# Interface changes in an antibody Fv against ClpS

The target is the ATP-dependent Clp protease adapter protein ClpS from Corynebacterium diphtheriae: MYGATNDVNALGVVLSSSMATPSLDEEMAVEVASSENLPWMCIVWDDPVNLMSYVTYVFQTILGYSKKRATELMMQVHTEGKAVVSSGERDKVEADVKKLHTAGLWATMQQGG

The starting design is an antibody Fv: VH: QVQLQESGPGLVKPSETLSLTCTVSGFSSRTDQKHWVRQAPGKGLEWLGVIFPLGIAYYNTPFTSRLTISVDTSKNQFSLKLSSVTAADTAVYYCARYGSFNRGHWGQGTLVTVSS VL: EIVLTQSPDFQSVTPKEKVTITCRASQSIYGYLHWYQQKPDQSPKLLIKHASTLASGIPSRFSGSGSGTDFTLTINSLEAEDAATYYCQQTYDVPLTFGQGTKLEIK

Predicted starting complex, target first:
């Protein structure tokens, strides 16, 4: 099964977040500020079906990078297999992952690290 | 099951515009790359261009002034228009799509003959 | 533009033998190389993606190897149904290009 599928978002697209239960959220409220302060990361993975110039274009148009910075991130994906392309609050990173999926890129998110 | 089908006129007069449509049956994905490739009789494969999900297209150099690839997602179709054709444009035209889940799917091909 | 040169152009082969086809790129394309099979009057069919990954539904007698500029398609025990023309394709940079093709015939 490729790319998908224990299938959270029908595709095995892995939004790798640990969500606490409601009661755990409440009990963790005091500590949650400290653990919820860890940044989320949006990670783009190398997918050889996508052209390097297209990946650069997506980083510019979807994530707002300059051509120079988008090219650096694209080269990191190409040479290292992955790159962190955005980070921050969960909702922001989740939105970035969704936009990248719409553009046809392989993207995941992960907290901390 | 996903299938691609090319359609359009099989005969086009010189100087006119060749117009083909690729219909994707069953399942439509906005995230697939959509390609056109052609093959002149007895010759090898020639890549014409691709359109990506964000609507950006890339064309083979000889065709940049004559070729347009477009998508109609409401009809599950993508199209090729090649203007100012000559006999050198006689070929079998294939549509193809690639994606994370659907790689290397090709249509059956349609022969287009450019002749007076 | 990245030129792909296949070798040989043509090969006549006895069934059950091992067949090797090479594809050389005019510059590094890393692993962005794919192999297609085309039988007479049919559309091309993907065999190997990304240099070495067997496409879905393709028999295990097919394999691919290589990176950078030198790539190889191998058919380990040729079947009669493998008579076809084989093309390599690079997807590293636009324009995307194909090799000139290698025609395999069965003796």
């Amino acid at each position: 099964m490729y790319g998908a599928t224990n299938d959270v978002n029908a595709l095995g697209v892995v939004l790798s977040s640990s969500m606490a239960t409601p009661s755990l959220d409440e009990e963790m409220a005091v500590e949650v500020a400290s653990s919820e302060n860890l940044p989320w990361m949006c990670i783009v993975w190398d997918d050889p079906v996508n052209l390097m110039s297209y990946v650069t274009y997506v980083f510019q148009t979807i994530l707002g990078y300059s051509k120079k910075r988008a090219t650096e991130l694209m080269m990191q994906v190409h040479t290292e297999g992955k790159a962190v392309v955005s980070s921050g609050e969960r909702d922001k990173v989740e939105a970035d992952v969704k936009k990248l999926h719409t553009a046809g890129l392989w993207a995941t998110m992960q907290q901390g690290g | 099951q996903v299938q691609l089908q090319e359609s359009g006129p099989g005969l086009v007069k010189p100087s006119e515009t060749l117009s083909l449509t690729c219909t994707v049956s069953g399942f439509s994905s906005r995230t697939d790359q959509k390609h056109w490739v052609r093959q002149a009789p007895g010759k090898g494969l020639e890549w014409l261009g691709v359109i990506f999900p964000l609507g950006i297209a890339y064309y083979n150099t000889p065709f940049t002034s004559r070729l347009t690839i477009s998508v109609d997602t409401s009809k599950n179709q993508f199209s090729l228009k090649l203007s100012s054709v000559t006999a050198a444009d006689t070929a079998v035209y294939y549509c193809a799509r690639y994606g994370s889940f659907n790689r290397g799917h090709w249509g059956q091909g349609t022969l287009v003959t450019v002749s007076s | 533009e990245i030129v792909l040169t296949q070798s040989p152009d043509f090969q006549s082969v006895t069934p059950k033998e091992k067949v090797t086809i090479t594809c050389r790129a005019s510059q590094s394309i890393y692993g962005y190389l794919h192999w297609y099979q085309q039988k007479p009057d049919q559309s091309p069919k993907l065999l190997i993606k990304h240099a070495s990954t067997l496409a879905s539904g393709i028999p295990s007698r097919f394999s691919g190897s290589g990176s950078g500029t030198d790539f190889t398609l191998t058919i380990n025990s040729l079947e009669a149904e493998d008579a076809a023309t084989y093309y390599c394709q690079q997807t590293y940079d636009v324009p995307l290009t194909f090799g000139q093709g290698t025609k395999l015939e069965i003796k």

The site on ClpS centres on a loop from Asp46 to Leu51 and the following helix, which carries Met52, Ser53, Tyr54 and Tyr57. At the start, VH covers the two tyrosines and reaches Val49, Ala103 and Gly104, while VL meets Asp46, Pro48, Met52 and His78.

Binder residues are always marked VH or VL, and unmarked residues belong to ClpS. Numbering runs sequentially along each chain and follows no antibody scheme. All structures, and all verdicts on whether a change helps, harms or preserves binding, are computed rather than measured.

## VH S100V + VL Y92L

By the model's reckoning, the VH S100V + VL Y92L variant is a stronger binder than the starting design. In CDR-H3, VH Ser100 only grazes Asp47, whereas valine rests against Trp106. In CDR-L3, VL Leu92 keeps the tyrosine's contact with Met52 and adds a hydrogen bond between their backbones. Nearby, VL Thr91 gains a hydrogen bond to the Pro48 backbone.

A better nonpolar fit is a plausible reason, though neither change can be credited separately. Both are carried forward.

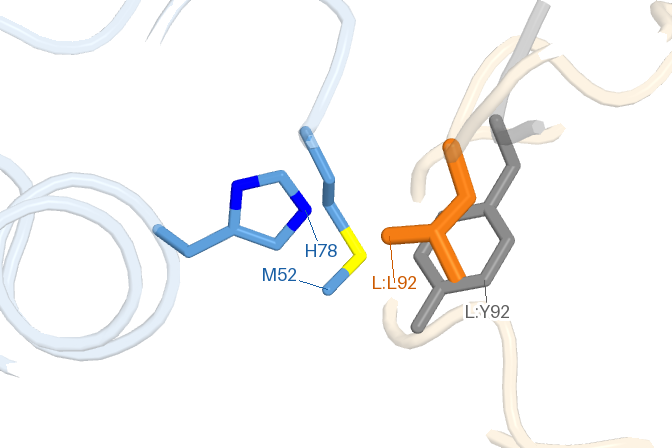
VL Y92L beside target Met52 and His78, with the old side chain gray, the new one orange and target residues blue. The close-ups each come from a single predicted structure, whose polar contacts are dashed; the text follows the consensus of the predictions, so the two can differ.

## VL Y32K

Due to VL Y32K, the predicted interaction is reinforced. In CDR-L1, VL Tyr32 hydrogen-bonds to Asp46 and His78 and lies against Pro48. Lysine preserves the His78 and Pro48 contacts, forms a salt bridge with Asp46 and donates a hydrogen bond to the Asp47 backbone. A flexible, positively charged side chain seems to suit this acidic stretch of loop, and the change is kept.

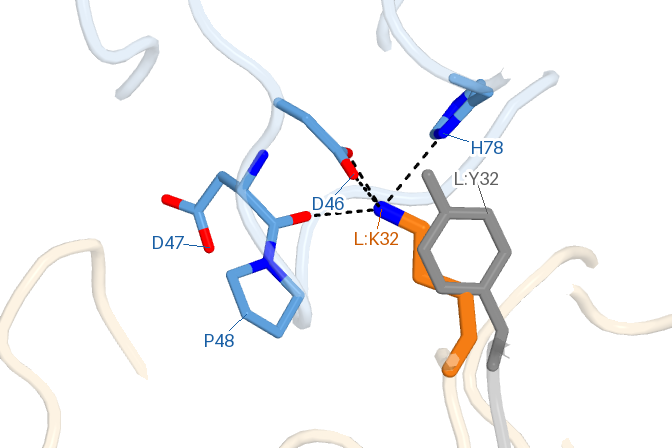
VL Y32K with target Asp46, Asp47, Pro48 and His78.

## VH Q33F

The VH Q33F variant's computed affinity probably stays level with that of the best design so far. In CDR-H1, VH Gln33 hydrogen-bonds to Asn50 and the Val49 backbone. A phenylalanine side chain cannot make these bonds and leans on Tyr54 instead. The new packing may roughly repay the lost polar contacts. The change is not adopted here.

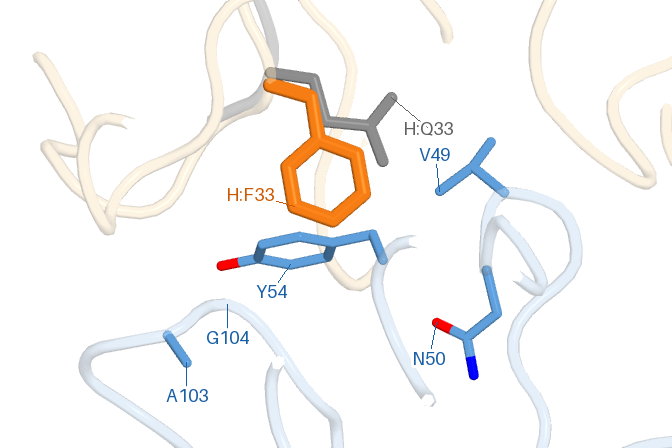
VH Q33F among target Val49, Asn50, Tyr54, Ala103 and Gly104.

## VH F52V

The model rates the VH F52V variant as good a binder as the best design so far. In CDR-H2, VH Phe52 touches Leu51 and Tyr54, while the smaller valine reaches only Tyr54. Neighbours may compensate, since VH Gln33 picks up Leu51, although it loses its bond to Asn50, and VH Pro53 meets Tyr54. The variant is set aside.

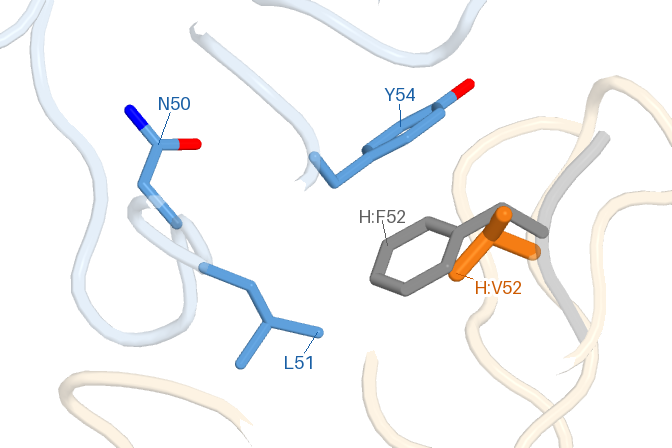
VH F52V next to target Asn50, Leu51 and Tyr54.

## VH Q33F + VH Y58F

With VH Q33F + VH Y58F, the modelled interaction is undisturbed. VH Phe33 again trades hydrogen bonds for packing, now against Val49, Tyr54 and Gly104. In CDR-H2, VH Phe58 still touches Ser53 but lacks the tyrosine's hydrogen bond to that backbone and its contact with Tyr54. Elsewhere, VH Arg103 gains a salt bridge with Asp47. Gains and losses appear to cancel, and the pair is not taken up.

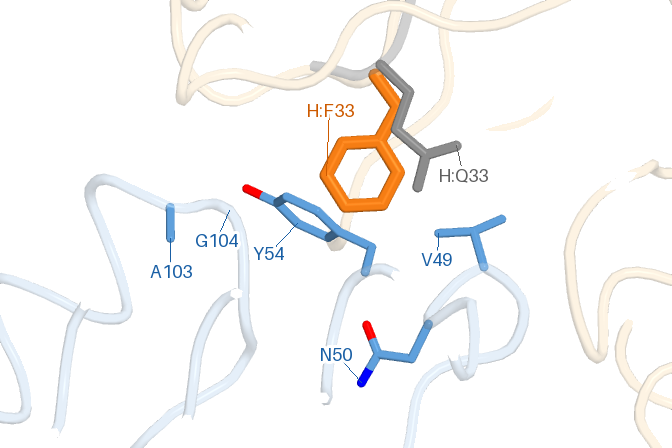
VH Q33F in the paired variant, with target Val49, Asn50, Tyr54 and Gly104.

## VH F52S + VL Y30F

The predicted affinity of the VH F52S + VL Y30F variant probably matches that of the best design so far. VH Ser52 keeps Tyr54 and gives up Leu51, just as valine does, which suggests that a large ring is dispensable there. In CDR-L1, VL Tyr30 lies against Thr79, whereas phenylalanine lies against His78. The design stays as it is.

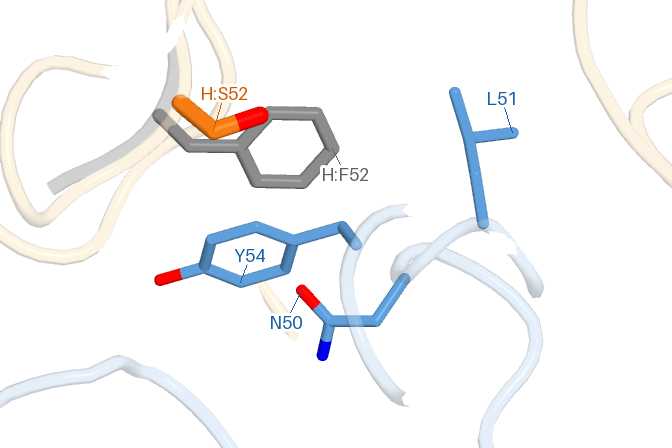
VH F52S with target Asn50, Leu51 and Tyr54.

## VH I56R

By the model's reckoning, the VH I56R variant binds about as well as the best design so far. VH Ile56 in CDR-H2 sits against Tyr54 and Tyr57, and so does arginine. Its long aliphatic stem can presumably stand in for isoleucine, while its charge finds no salt-bridge partner. Isoleucine is retained.

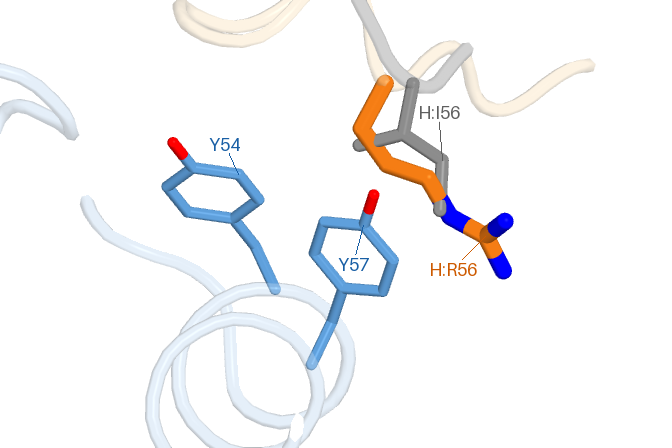
VH I56R beside target Tyr54 and Tyr57.

## VH I56V + VH Y58F

Due to VH I56V + VH Y58F, the predicted interaction is undermined. VH Val56 still meets Tyr54 and Tyr57, and VH Phe58 still meets Ser53 and Tyr54, but the hydrogen bond to the Ser53 backbone disappears. VH Leu54 also loses Tyr57, and VL Lys32 no longer rests on Pro48 and His78.

The same Ser53 bond is lost without net cost in VH Q33F + VH Y58F, so the shorter valine or the combination may be responsible. Neither change is kept.

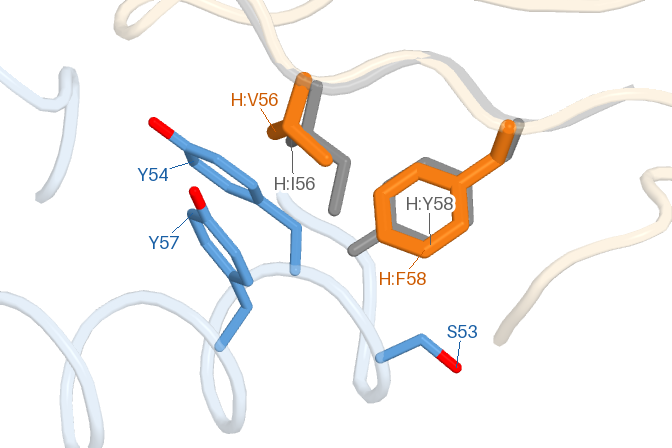
VH I56V + VH Y58F along target Ser53, Tyr54 and Tyr57.

## VH P53L

The VH P53L variant's modelled affinity probably sinks below that of the best design so far. VH Pro53 in CDR-H2 fits against Ala103, whereas leucine merely brushes Thr102. Neighbouring contacts go too, as VH Thr31 leaves Thr102 and VH Leu54 leaves Ile62. Proline is compact and restricts the backbone, so it may hold the loop in a shape that suits this helix end. It stays in place.

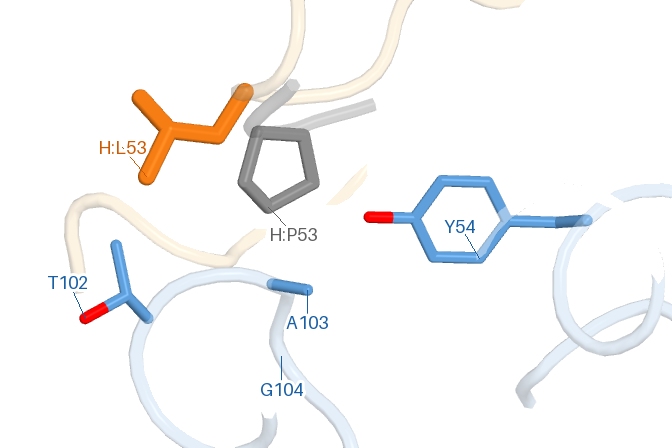
VH P53L near target Tyr54, Thr102, Ala103 and Gly104.

## VH Q33F + VH F52S + VH G99A + VH N102E

In the model's estimate, the VH Q33F + VH F52S + VH G99A + VH N102E variant is a stronger binder than the best design so far. VH Phe33 replaces the glutamine's hydrogen bonds with packing against Val49, Tyr54 and Gly104, and VH Ser52 holds Tyr54 while releasing Leu51. In CDR-H3, VH Ala99 skims Val49 as glycine does, and VH position 102 has no lasting partner on ClpS before or after. VL Lys32 gains a hydrogen bond to the Asn50 backbone.

VH Q33F and VH F52S each appear in earlier, neutral variants. Perhaps the small serine makes room for the new ring, or the CDR-H3 changes act indirectly, but the contacts cannot settle this. All four changes are carried forward.

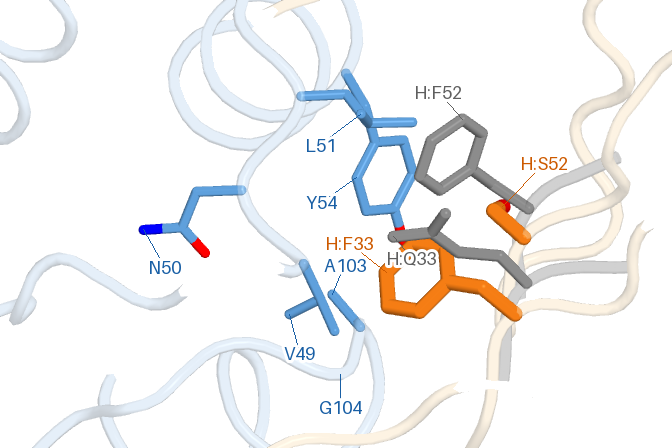
VH Q33F + VH F52S with target Val49, Asn50, Leu51, Tyr54 and Gly104.

## VL T91M

With VL T91M, the computed interaction is slightly reinforced. VL Thr91 in CDR-L3 hydrogen-bonds to the Pro48 backbone, while methionine makes only glancing contact with Pro48, Asn50 and Leu51. VL Lys32 settles against His78 but loses its bonds to the Asp47 and Asn50 backbones. These contacts do not readily explain the small gain. The change is kept.

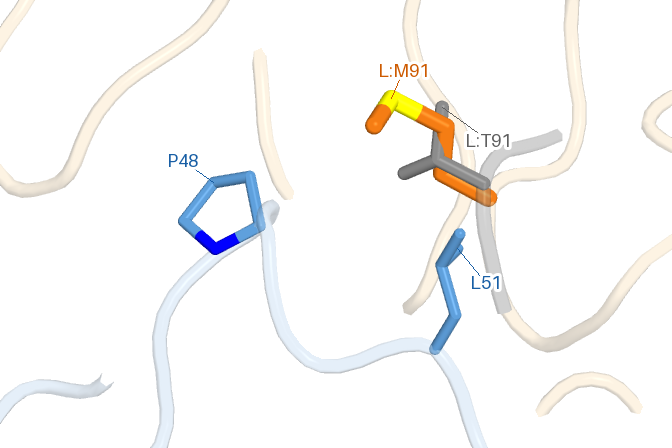
VL T91M beside target Pro48 and Leu51.

## VH F33M + VH Y58I + VH A99N + VL H50V

The predicted affinity of the VH F33M + VH Y58I + VH A99N + VL H50V variant probably falls far below that of the best design so far. VH Met33 keeps Tyr54 but lacks the ring's reach to Val49 and Gly104. VH Ile58 loses the tyrosine's hold on Tyr54, and VH Asn99, like alanine, hardly engages the target. In CDR-L2, VL Val50 retains Pro48 but drops Asp47.

Thinner packing across both loop and helix is a likely cause, although no single change can be blamed. All are discarded.

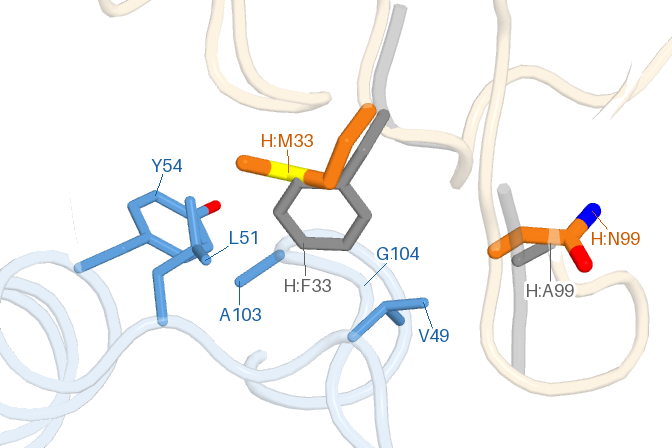
VH F33M + VH A99N with target Val49, Leu51, Tyr54 and Gly104.

## VH Y58F

By the model's reckoning, the VH Y58F variant is as good a binder as the best design so far. In this background, VH Tyr58 simply lies against Tyr54, with no hydrogen bond to Ser53. Phenylalanine preserves that contact and also touches Ser53, so the hydroxyl appears to add little. The design keeps its tyrosine.

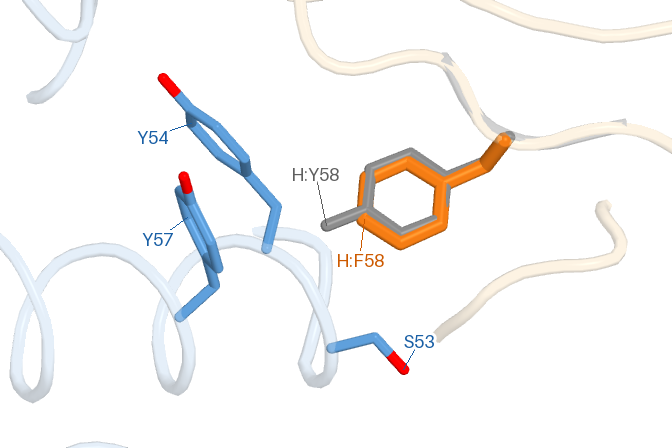
VH Y58F next to target Ser53, Tyr54 and Tyr57.

## VH I56V + VH V100T

Due to VH I56V + VH V100T, the modelled interaction is weakened. VH Val56 touches Tyr57 as isoleucine does. VH Val100 spans Asp47, Leu105 and Trp106, whereas the similarly shaped but polar threonine hydrogen-bonds to Asp47 and lets go of the two hydrophobic residues.

The new bond may be poor compensation for that nonpolar contact. However, VH I56V also features in an earlier predicted loss and could contribute here. Neither change is adopted.

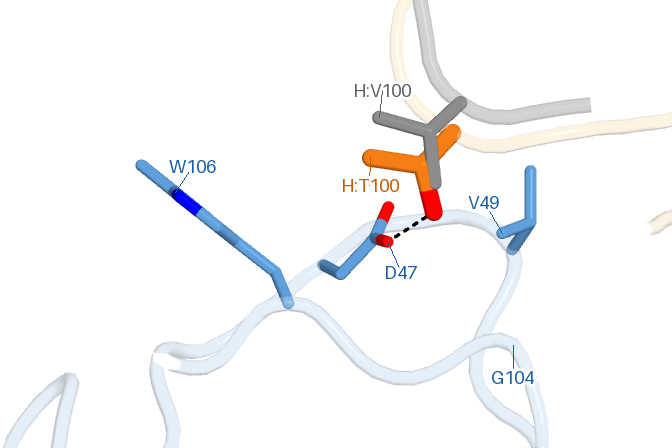
VH V100T with target Asp47, Val49, Gly104 and Trp106, the old binder laid onto the new pose.

## VH I56W

The VH I56W variant's computed affinity probably stays level with that of the best design so far. Where VH Ile56 meets only Tyr57, tryptophan also reaches Ser53, Tyr54 and the target's N-terminal Met1, with which it forms a backbone hydrogen bond. Meanwhile, VH Leu54 and VH Tyr58 both lose Tyr54, so the large ring may mostly displace its neighbours. The change is not kept.

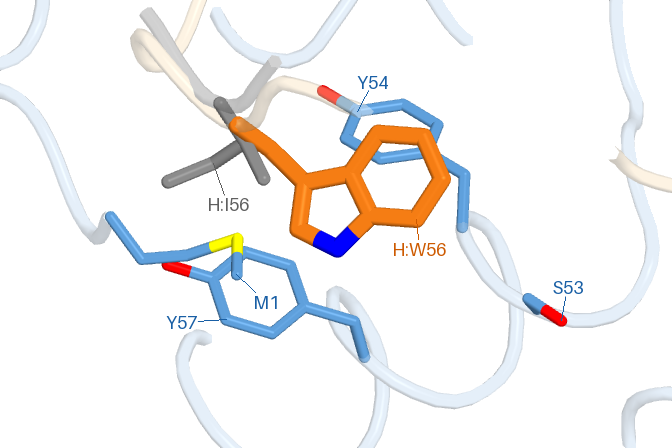
VH I56W with target Met1, Ser53, Tyr54 and Tyr57, the old binder superimposed on the new pose.

## VH A57T + VL G31R

The model puts the VH A57T + VL G31R variant on a par with the best design so far. Neither VH position 57 in CDR-H2 nor VL position 31 in CDR-L1 engages ClpS consistently, with the old or the new side chain. Contacts shift elsewhere without evident net effect: VH Val100 loses Leu105 and Trp106, while VH Pro53 gains Tyr54 and VH Leu54 gains Ile62. The pair is left out.

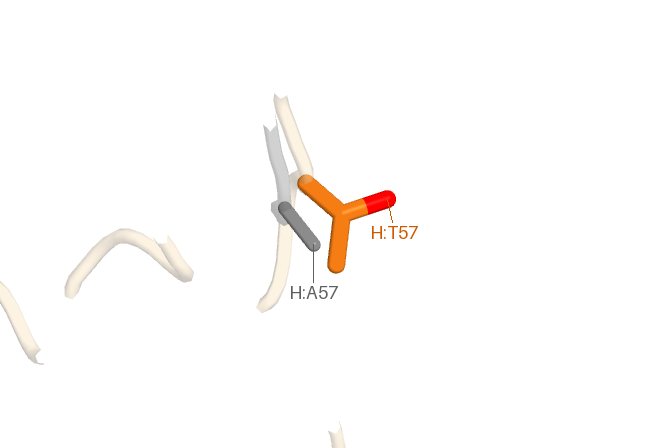
VH A57T, with no target residue close enough to be drawn.

## VH F33D + VH I56V + VH F101L + VH G104A

With VH F33D + VH I56V + VH F101L + VH G104A, the predicted interaction is severely undermined. VH Asp33 only grazes Val49 and Leu51, abandoning the ring's contacts with Tyr54 and Gly104. VH Val56 keeps Tyr57. In CDR-H3, VH Leu101 retains the phenylalanine's partners Tyr2 and Trp106 and adds Glu26 and a backbone hydrogen bond to Asp47, while VH position 104 stays out of the interface.

Placing a charge in the largely nonpolar space around VH position 33 is plausibly costly, though this variant does not isolate it. None of the changes is kept.

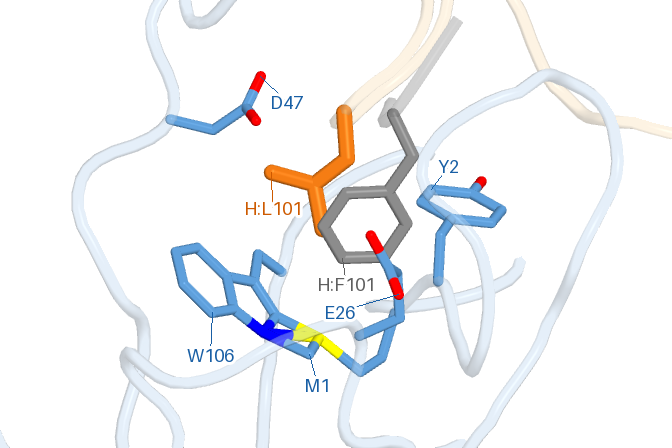
VH F101L with target Tyr2, Glu26, Asp47 and Trp106, the old binder overlaid on the new pose.

## The resulting design

The best design overall carries VH Q33F + VH F52S + VH G99A + VH S100V + VH N102E + VL Y32K + VL T91M + VL Y92L. It is predicted to bind far better than the starting design, and its interface is modelled with confidence.

Its sequence is: VH: QVQLQESGPGLVKPSETLSLTCTVSGFSSRTDFKHWVRQAPGKGLEWLGVISPLGIAYYNTPFTSRLTISVDTSKNQFSLKLSSVTAADTAVYYCARYAVFERGHWGQGTLVTVSS VL: EIVLTQSPDFQSVTPKEKVTITCRASQSIYGKLHWYQQKPDQSPKLLIKHASTLASGIPSRFSGSGSGTDFTLTINSLEAEDAATYYCQQMLDVPLTFGQGTKLEIK

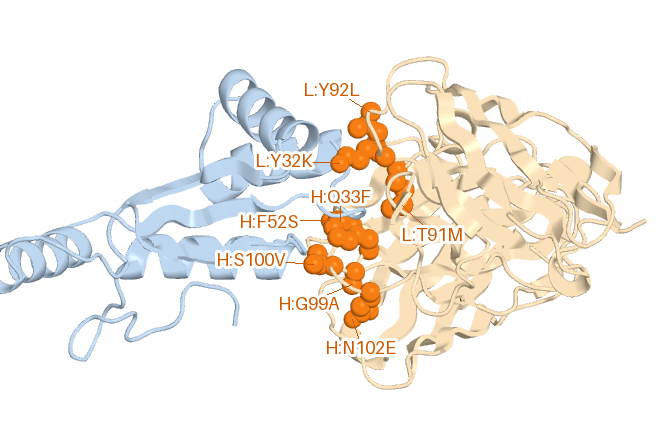
The whole final complex, with the target pale blue, the binder pale orange and side chains that differ from the start as orange spheres.

## What ClpS wants from a binder

On the VL side, the predictions favor a lysine at VL position 32, paired with Asp46 and lying against His78. This is the clearest gain from a single change. Around it, VL His50 covers Asp47 and Pro48, VL Leu92 meets Met52 through packing and a backbone hydrogen bond, and VL Asp93 bonds to Ser53. Methionine is slightly preferred over threonine at VL position 91.

On the VH side, they favor mostly nonpolar packing: proline at VH position 53 against Ala103, valine at VH position 100 against Leu105 and Trp106, and phenylalanine at VH position 33 between Val49, Tyr54 and Gly104. Support for the last two comes from combined changes, and the phenylalanine alone is neutral. VH position 52 can be small, VH position 56 accepts isoleucine, arginine or tryptophan against Tyr57, and VH position 58 takes tyrosine or phenylalanine against Tyr54.

The predictions argue against leucine in place of VH Pro53. With less certainty, because the changes come in groups, they also disfavor aspartate or methionine at VH position 33, threonine at VH position 100 and valine at VH position 56, which appears only in variants predicted to bind more weakly.